# Nanobody mutations against Sm protein F

The starting design was a 115-residue nanobody whose CDR loops lay across strands of Sm protein F (from the BOP clade) and along its acidic tail.

Target: MATVPVNPKPFLNNLTGKPVIVKLKWGMEYKGYLVSVDSYMNLQLANTEEYIDGQFSGNLGEILIRCNNVMYMRGVPEDTEIEDAE

Starting nanobody: EVQLVESGGGLVQTGDSLRLSCAASGSSLRPIEMAWFRQAPGKQRELVARVTIGNNIKYADFAKVRFTISRDTAKQTVYLQMSSLRPEDTAVYYCAVRYNFSAYWGQGTQVTVSS

Structure prediction before any mutation:
Amino acid sequence: MATVPVNPKPFLNNLTGKPVIVKLKWGMEYKGYLVSVDSYMNLQLANTEEYIDGQFSGNLGEILIRCNNVMYMRGVPEDTEIEDAE
Amino acid sequence: EVQLVESGGGLVQTGDSLRLSCAASGSSLRPIEMAWFRQAPGKQRELVARVTIGNNIKYADFAKVRFTISRDTAKQTVYLQMSSLRPEDTAVYYCAVRYNFSAYWGQGTQVTVSS
């Protein structure tokens, strides 16, 4: 069973550059690529989609999510790197 | 429509350096991954280097020492600095970019390294 780290920065650094879902305390979810985490643990996401009640609500592009609004953040199953397909 | 324009290729001598550039346009999305591949005659296309939006960089073994990938996020441009070029580096070099789920490829730029 994994435990929440005492220092969350290693967990967050591992997710930088990867697709994540950020659930806010207010109910909306944001799926995007984690670009950076600042020293206050605010999250910068790119190419971000908003979901309300599990349904796509719109594209938001780049957003900043303040840490105090976050219920949780999780990785999305592995995205595909550019490869020579076919 | 997404378009990628490579430049900087050409004919050089063994030991020379070249800098390849690739500018992407036509999307409002931020590139998630930008990469260089190369294809020598009669060979399969192979990765040279990649960089992701989180600034994670990967090089092929042959490129680790001699090549450097970099990017200018404001211009959606990726670069490949090639040093100590050898005849076996002769190939068409392709730029690739991935937005969320779609990858786009440039037309390629020829690099020829003479003995």
């Amino acid at each position: 069973m994994a435990t929440v780290p005492v220092n969350p920065k290693p967990f967050l650094n591992n997710l930088t550059g990867k697709p994540v879902i950020v659930k806010l305390k207010w109910g909306m979810e944001y799926k995007g690529y984690l670009v950076s985490v600042d020293s206050y643990m605010n999250l910068q996401l790119a190419n971000t989609e908003e979901y309300i009640d599990g349904q796509f609500s719109g594209n938001l592009g780049e957003i900043l999510i303040r840490c105090n609004n976050v219920m949780y953040m999780r990785g999305v199953p592995e995205d595909t790197e550019i490869e020579d397909a076919e | 429509e997404v378009q990628l324009v490579e430049s900087g290729g050409g004919l050089v001598q063994t030991g020379d350096s070249l800098r390849l550039s690739c500018a992407a346009s036509g999307s409002s999305l931020r590139p998630i991954e930008m990469a260089w591949f190369r294809q020598a005659p009669g060979k399969q296309r192979e990765l040279v280097a990649r960089v992701t939006i989180g600034n994670n960089i990967k090089y092929a073994d042959f490129a680790k020492v001699r090549f450097t990938i970099s990017r200018d996020t404001a211009k959606q441009t990726v670069y490949l600095q090639m040093s100590s070029l050898r005849p076996e580096d002769t190939a068409v070099y392709y730029c690739a970019v991935r937005y969320n789920f779609s990858a786009y490829w440039g037309q390629g730029t020829q690099v020829t390294v003479s003995s």

Numbering runs sequentially along each chain, not by an antibody scheme. All structures and outcomes here are a structural model's predictions, plausible but unverified.

The binder's Leu29, Arg30, Ile32, Ile53 and Asn100 met the target around Tyr33, Val35 and Asn47. Its Glu33, Phe37, Ala96, Arg98 and Trp105 surrounded target Ile82, while its arginines paired with acidic target residues. Every mutation below was made in the binder.

## Step 1

With Gly54 to Ala and Phe101 to Tyr, predicted affinity rose. Gly54 had only grazed the target, whereas alanine's methyl rested against target Thr16 and Val35. Phe101 had brushed target Lys31, and tyrosine, with its added hydroxyl, hydrogen-bonded to target Glu49. Either gain may have offset the loss of binder Arg45's salt bridge to target Asp84. Both mutations were carried forward into the running best.

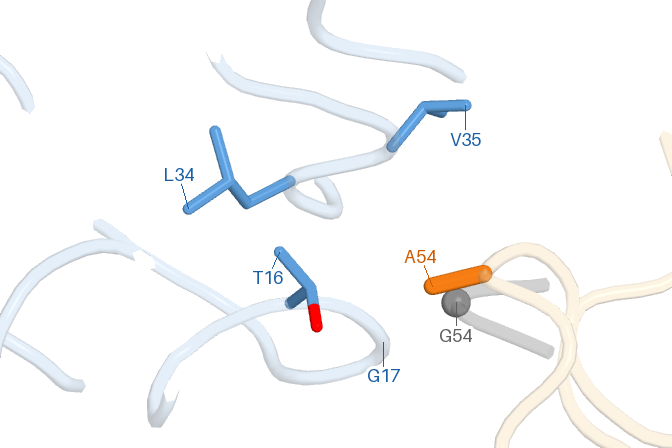
Gly54 to Ala near target Thr16 and Val35, with the old side chain gray, the new one orange and target residues blue. In every panel, a dashed line is a polar contact in that particular model; a bond that most other predictions lack is treated as absent in the text.

## Step 2

Leu29 to Ile, Arg30 to Tyr, Arg50 to Met and Lys58 to Asp were together predicted to bind far worse. No reliable placement emerged. Arg30 had formed a salt bridge with target Glu62, which tyrosine cannot do, and Leu29 had touched target Asn47. Arg50 and Lys58 lacked steady contacts, but removing positive charge probably suited this acidic surface poorly.

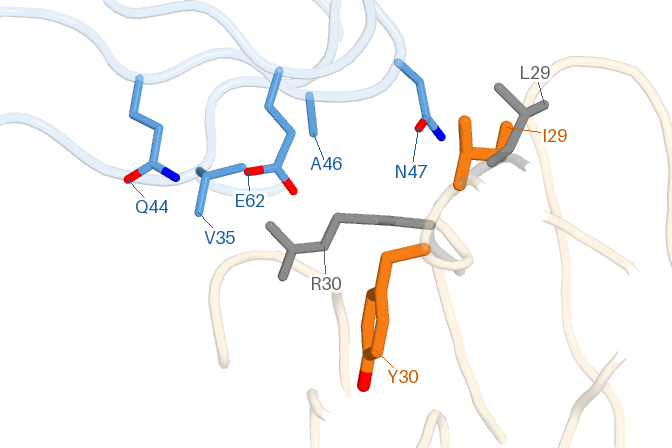
Arg30 to Tyr and Leu29 to Ile, overlaid on the earlier pose near target Asn47 and Glu62.

## Step 3

The modelled interface deteriorated sharply with Arg30 to Ser, Ile32 to Leu, Arg50 to Ser and Arg98 to Asn. Arg98 had hydrogen-bonded to target Tyr33 and paired with target Glu78. Short, neutral replacements could sustain neither that salt bridge nor Arg30's, perhaps explaining why the pose became uncertain.

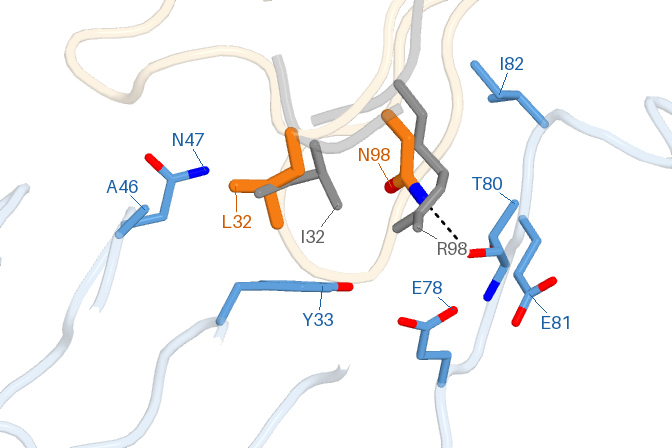
Arg98 to Asn and Ile32 to Leu near target Tyr33, Glu78 and Ile82.

## Step 4

Leu29 to Phe with Tyr101 to Phe gave what was expected to be a much weaker binder, with no settled pose. The hydroxyl available to target Glu49 was gone. However, the starting design had docked with Phe101, so a bulky ring at position 29, beside target Asn47, seemed the likelier problem.

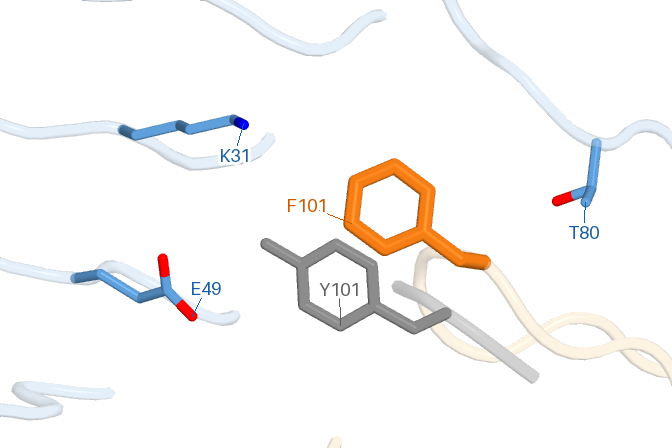
Tyr101 to Phe near target Lys31 and Glu49.

## Step 5

Predicted affinity fell steeply with Arg98 to Tyr and Asn100 to Val. Asn100 had lain against target Tyr33 and hydrogen-bonded to both the backbone and side chain of target Asn47. Valine has no amide for such bonds, and tyrosine lacks Arg98's charge. Either loss could explain the failure to dock convincingly.

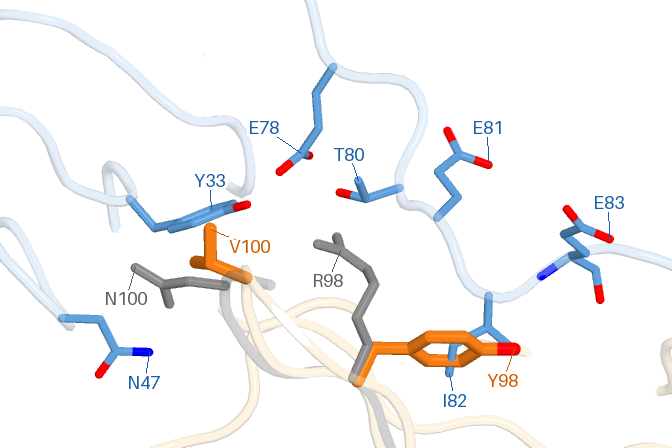
Asn100 to Val and Arg98 to Tyr, overlaid on the earlier pose near target Tyr33, Asn47 and Glu78.

## Step 6

After Ile32 to Met and Ile53 to Val, the nanobody was predicted to bind far worse. The isoleucines had rested on target Tyr33 and Val35, respectively. Both replacements were still hydrophobic, yet no dependable pose remained, suggesting that shape mattered: methionine is longer and unbranched, and valine is a carbon smaller.

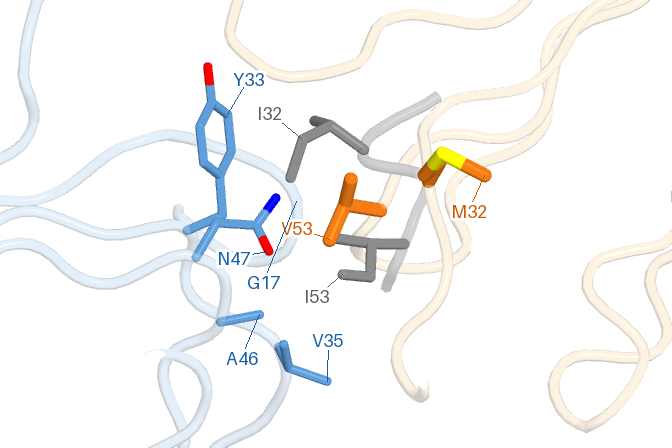
Ile53 to Val and Ile32 to Met, superimposed on the earlier pose near target Tyr33 and Val35.

## Step 7

Glu33 to Leu and Ala54 to Gly made the modelled interface deteriorate badly, leaving its placement unresolved. Glycine gave up the methyl against target Thr16 and Val35, although the starting design had managed without it. That cast more suspicion on losing the polar Glu33 beside target Ile82.

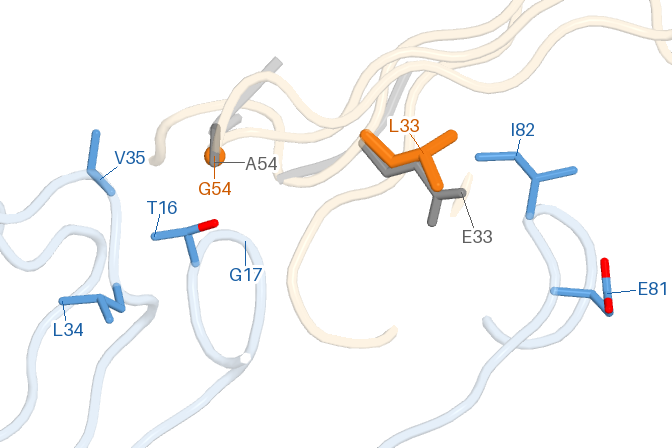
Ala54 to Gly and Glu33 to Leu near target Thr16, Val35 and Ile82.

## Step 8

A far weaker binder was expected from Thr52 to Ile and Val97 to Lys. The original residues had only skimmed target Gly17 and Ile82, respectively, so the contacts did not explain the loss of a credible pose.

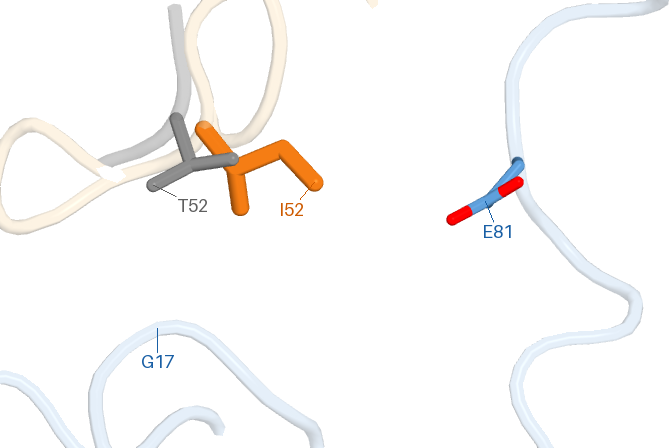
Thr52 to Ile near target Gly17 and Glu81.

## Step 9

Combining Leu29 to Ile, Ile53 to Val, Arg98 to Phe and Tyr101 to Asn caused a large fall in predicted affinity. The binder could not be placed reliably. Phenylalanine offered the acidic tail neither charge nor a side-chain hydrogen bond, and asparagine may have been too short to reach target Glu49. Neither effect was isolated.

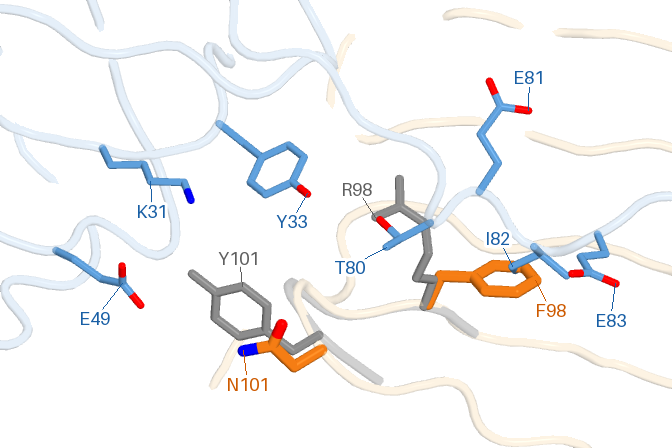
Arg98 to Phe and Tyr101 to Asn, laid onto the earlier pose near target Tyr33, Glu49 and Ile82.

## Step 10

Ile32 to Trp with Ala35 to Val was predicted to bind much worse, without a clear pose. Tryptophan may have been too large for the space Ile32 filled against target Tyr33. Binder Ala35 had made only glancing contact with target Ile82, and enlarging it might have disturbed the nanobody's core.

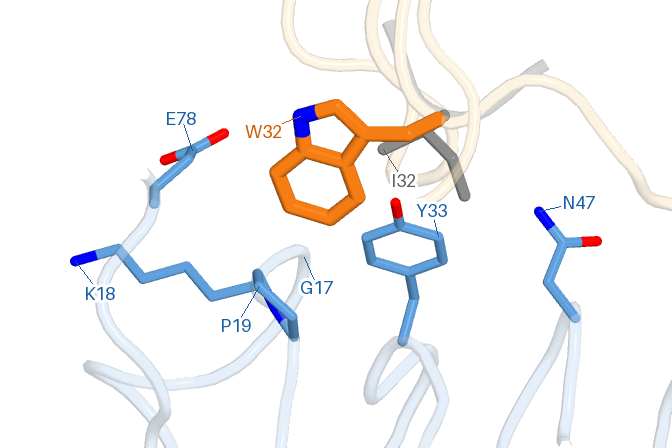
Ile32 to Trp near target Pro19, Tyr33 and Asn47.

## Step 11

With Ala35 to Glu, Lys58 to His, Val97 to Met and Asn100 to Tyr, the modelled interface deteriorated greatly and its position became uncertain. Only Asn100 had made substantial contacts, and a large ring probably could not reproduce its hydrogen bonds to target Asn47. Burying a charge at binder position 35 may also have hurt.

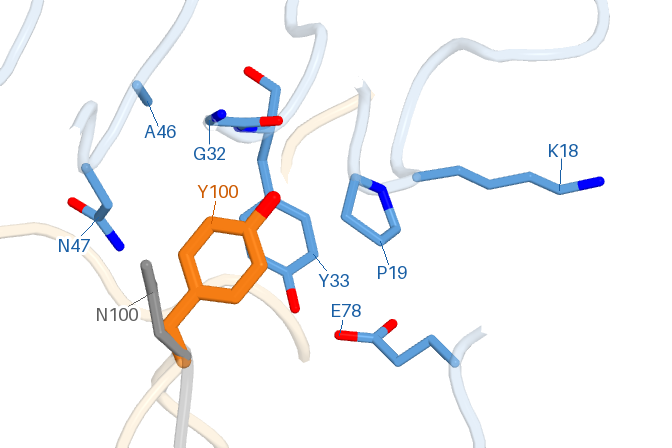
Asn100 to Tyr, overlaid on the earlier pose near target Tyr33 and Asn47.

## Step 12

Ala96 to Ile and Arg98 to Ile yielded a variant expected to be a far weaker binder, lacking a trustworthy pose. Both original residues had touched target Ile82. Extra hydrophobic bulk might seem suitable there, but it could have crowded position 96, and it removed Arg98's polar contacts.

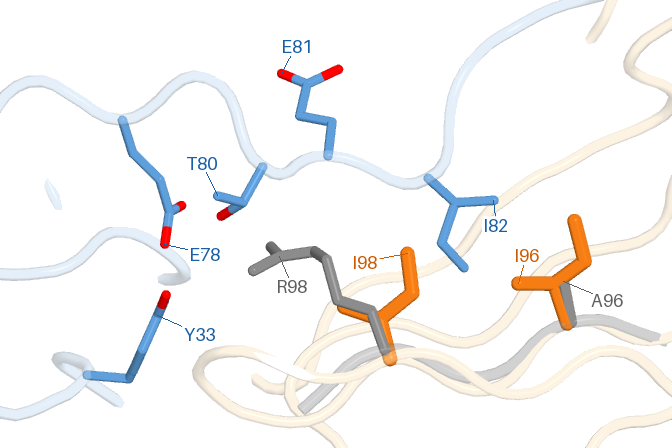
Arg98 to Ile and Ala96 to Ile, superimposed on the earlier pose near target Glu78 and Ile82.

## Step 13

With Ile32 to Val, Asn55 to Asp, Arg98 to Lys and Ser102 to Thr, the nanobody was predicted to bind far better. Valine kept the contact with target Tyr33. Lysine gave up arginine's bonds to target Tyr33 and Glu78, but hydrogen-bonded to the backbone of target Thr80 and stayed against target Ile82. Positions 55 and 102 had no steady contacts before or after.

Elsewhere, binder Glu33 and Arg50 settled against target Glu81, and binder Asn56 hydrogen-bonded to target Thr16, while binder Asn100 lost its packing against target Asn47. The slimmer residues may have allowed closer seating, though no single mutation could be credited. All four entered the running best.

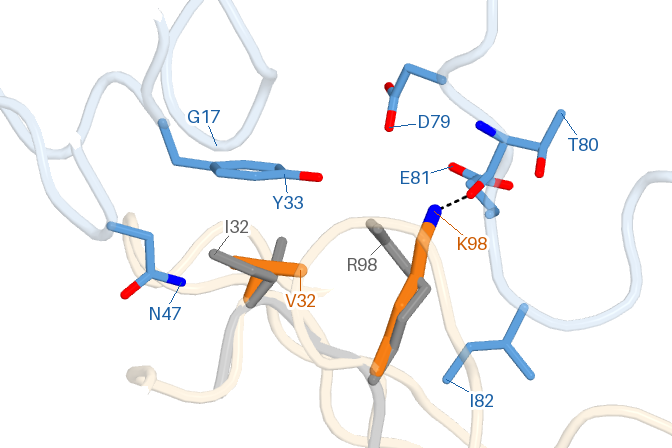
Arg98 to Lys and Ile32 to Val near target Tyr33, Thr80 and Ile82.

## Step 14

Arg50 to Glu and Ile53 to Pro sent predicted affinity sharply down, and no convincing pose was found. Arg50 had formed a salt bridge with target Glu81, which glutamate would be expected to repel. Proline may have distorted CDR2 and spoiled its contact with target Val35.

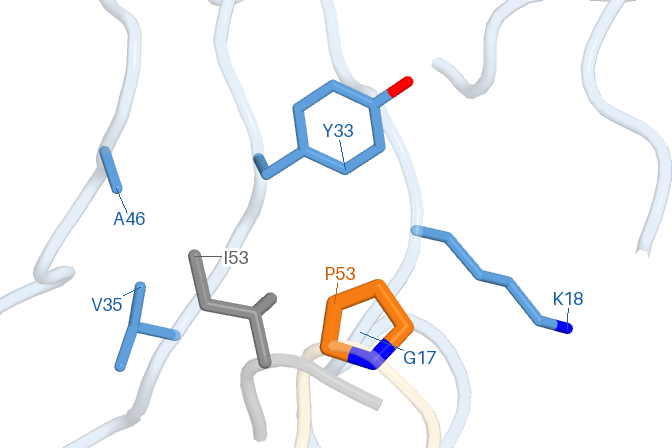
Ile53 to Pro, laid onto the earlier pose near target Gly17 and Val35.

## Step 15

The variant with Val32 to Leu and Lys98 to Leu was predicted to bind far worse and did not dock reliably. Leucine lacks the amino group that could bond to the backbone of target Thr80. At position 32, it branches farther out than valine or isoleucine, perhaps fitting poorly against target Tyr33.

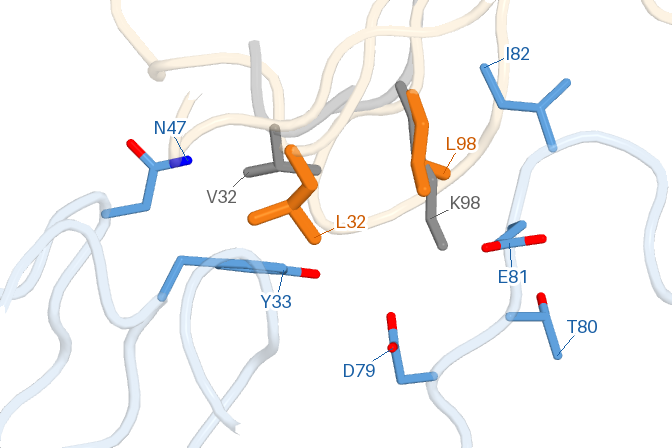
Lys98 to Leu and Val32 to Leu, overlaid on the earlier pose near target Tyr33 and Thr80.

## Step 16

Under Glu33 to Tyr, Ile53 to Pro, Ala96 to Leu and Tyr101 to Leu, the modelled interface deteriorated severely, with no dependable placement. Glu33 had hydrogen-bonded to the backbone of target Ile82, and larger residues at 33 and 96 may have crowded that site. Position 101 also lost the ring that by then lay against target Pro19, Lys31 and Glu78.

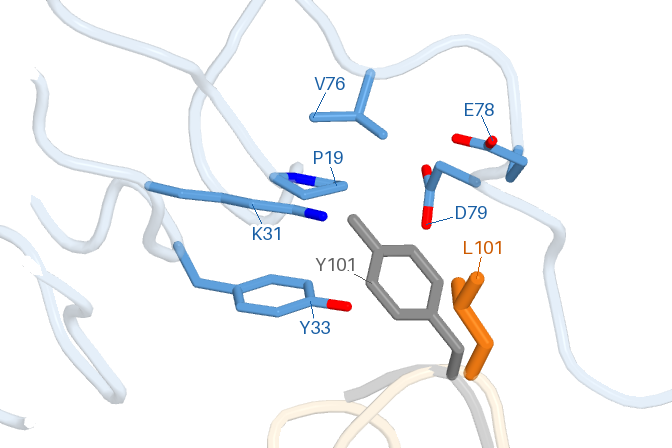
Tyr101 to Leu, superimposed on the earlier pose near target Pro19, Lys31 and Glu78.

## The final design and what the target wants

The best design came from step 13 and retained step 1's mutations. It was predicted to bind far better than the start, with moderate confidence in its interface.

Final nanobody: EVQLVESGGGLVQTGDSLRLSCAASGSSLRPVEMAWFRQAPGKQRELVARVTIADNIKYADFAKVRFTISRDTAKQTVYLQMSSLRPEDTAVYYCAVKYNYTAYWGQGTQVTVSS

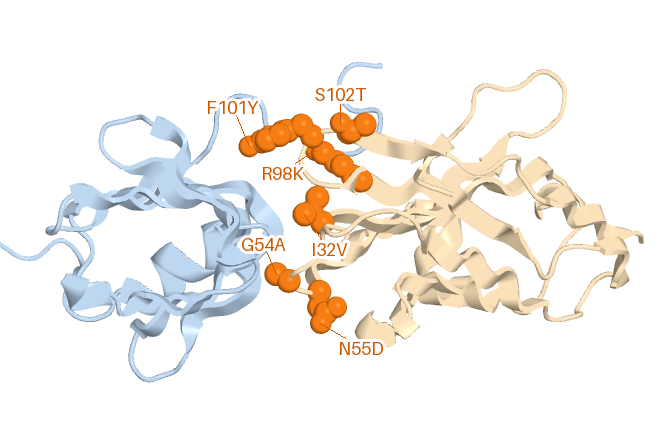
The final complex, with the target pale blue, the binder pale orange and side chains that differ from the start as orange spheres.

Because mutations always came in groups, preferences at single positions remain inferences. Against the target's strands, the predictions favored a compact, beta-branched binder residue at 32 on Tyr33, and binder Ile53 and Ala54 on Val35. They also favored binder Leu29 and Asn100 beside target Asn47, and tyrosine at binder position 101.

Along the tail, they favored enclosing target Ile82 with binder Glu33, Phe37, Trp105 and a small Ala96. Position 98 appeared to need a long, positive side chain, with lysine in the best design. Binder Arg30 and Arg50 complemented target Glu62 and Glu81.

The predictions argued against removing those positive charges, replacing the polar residues at 33 and 100 with hydrophobic ones, adding bulk at 32 or 96, and putting proline at 53.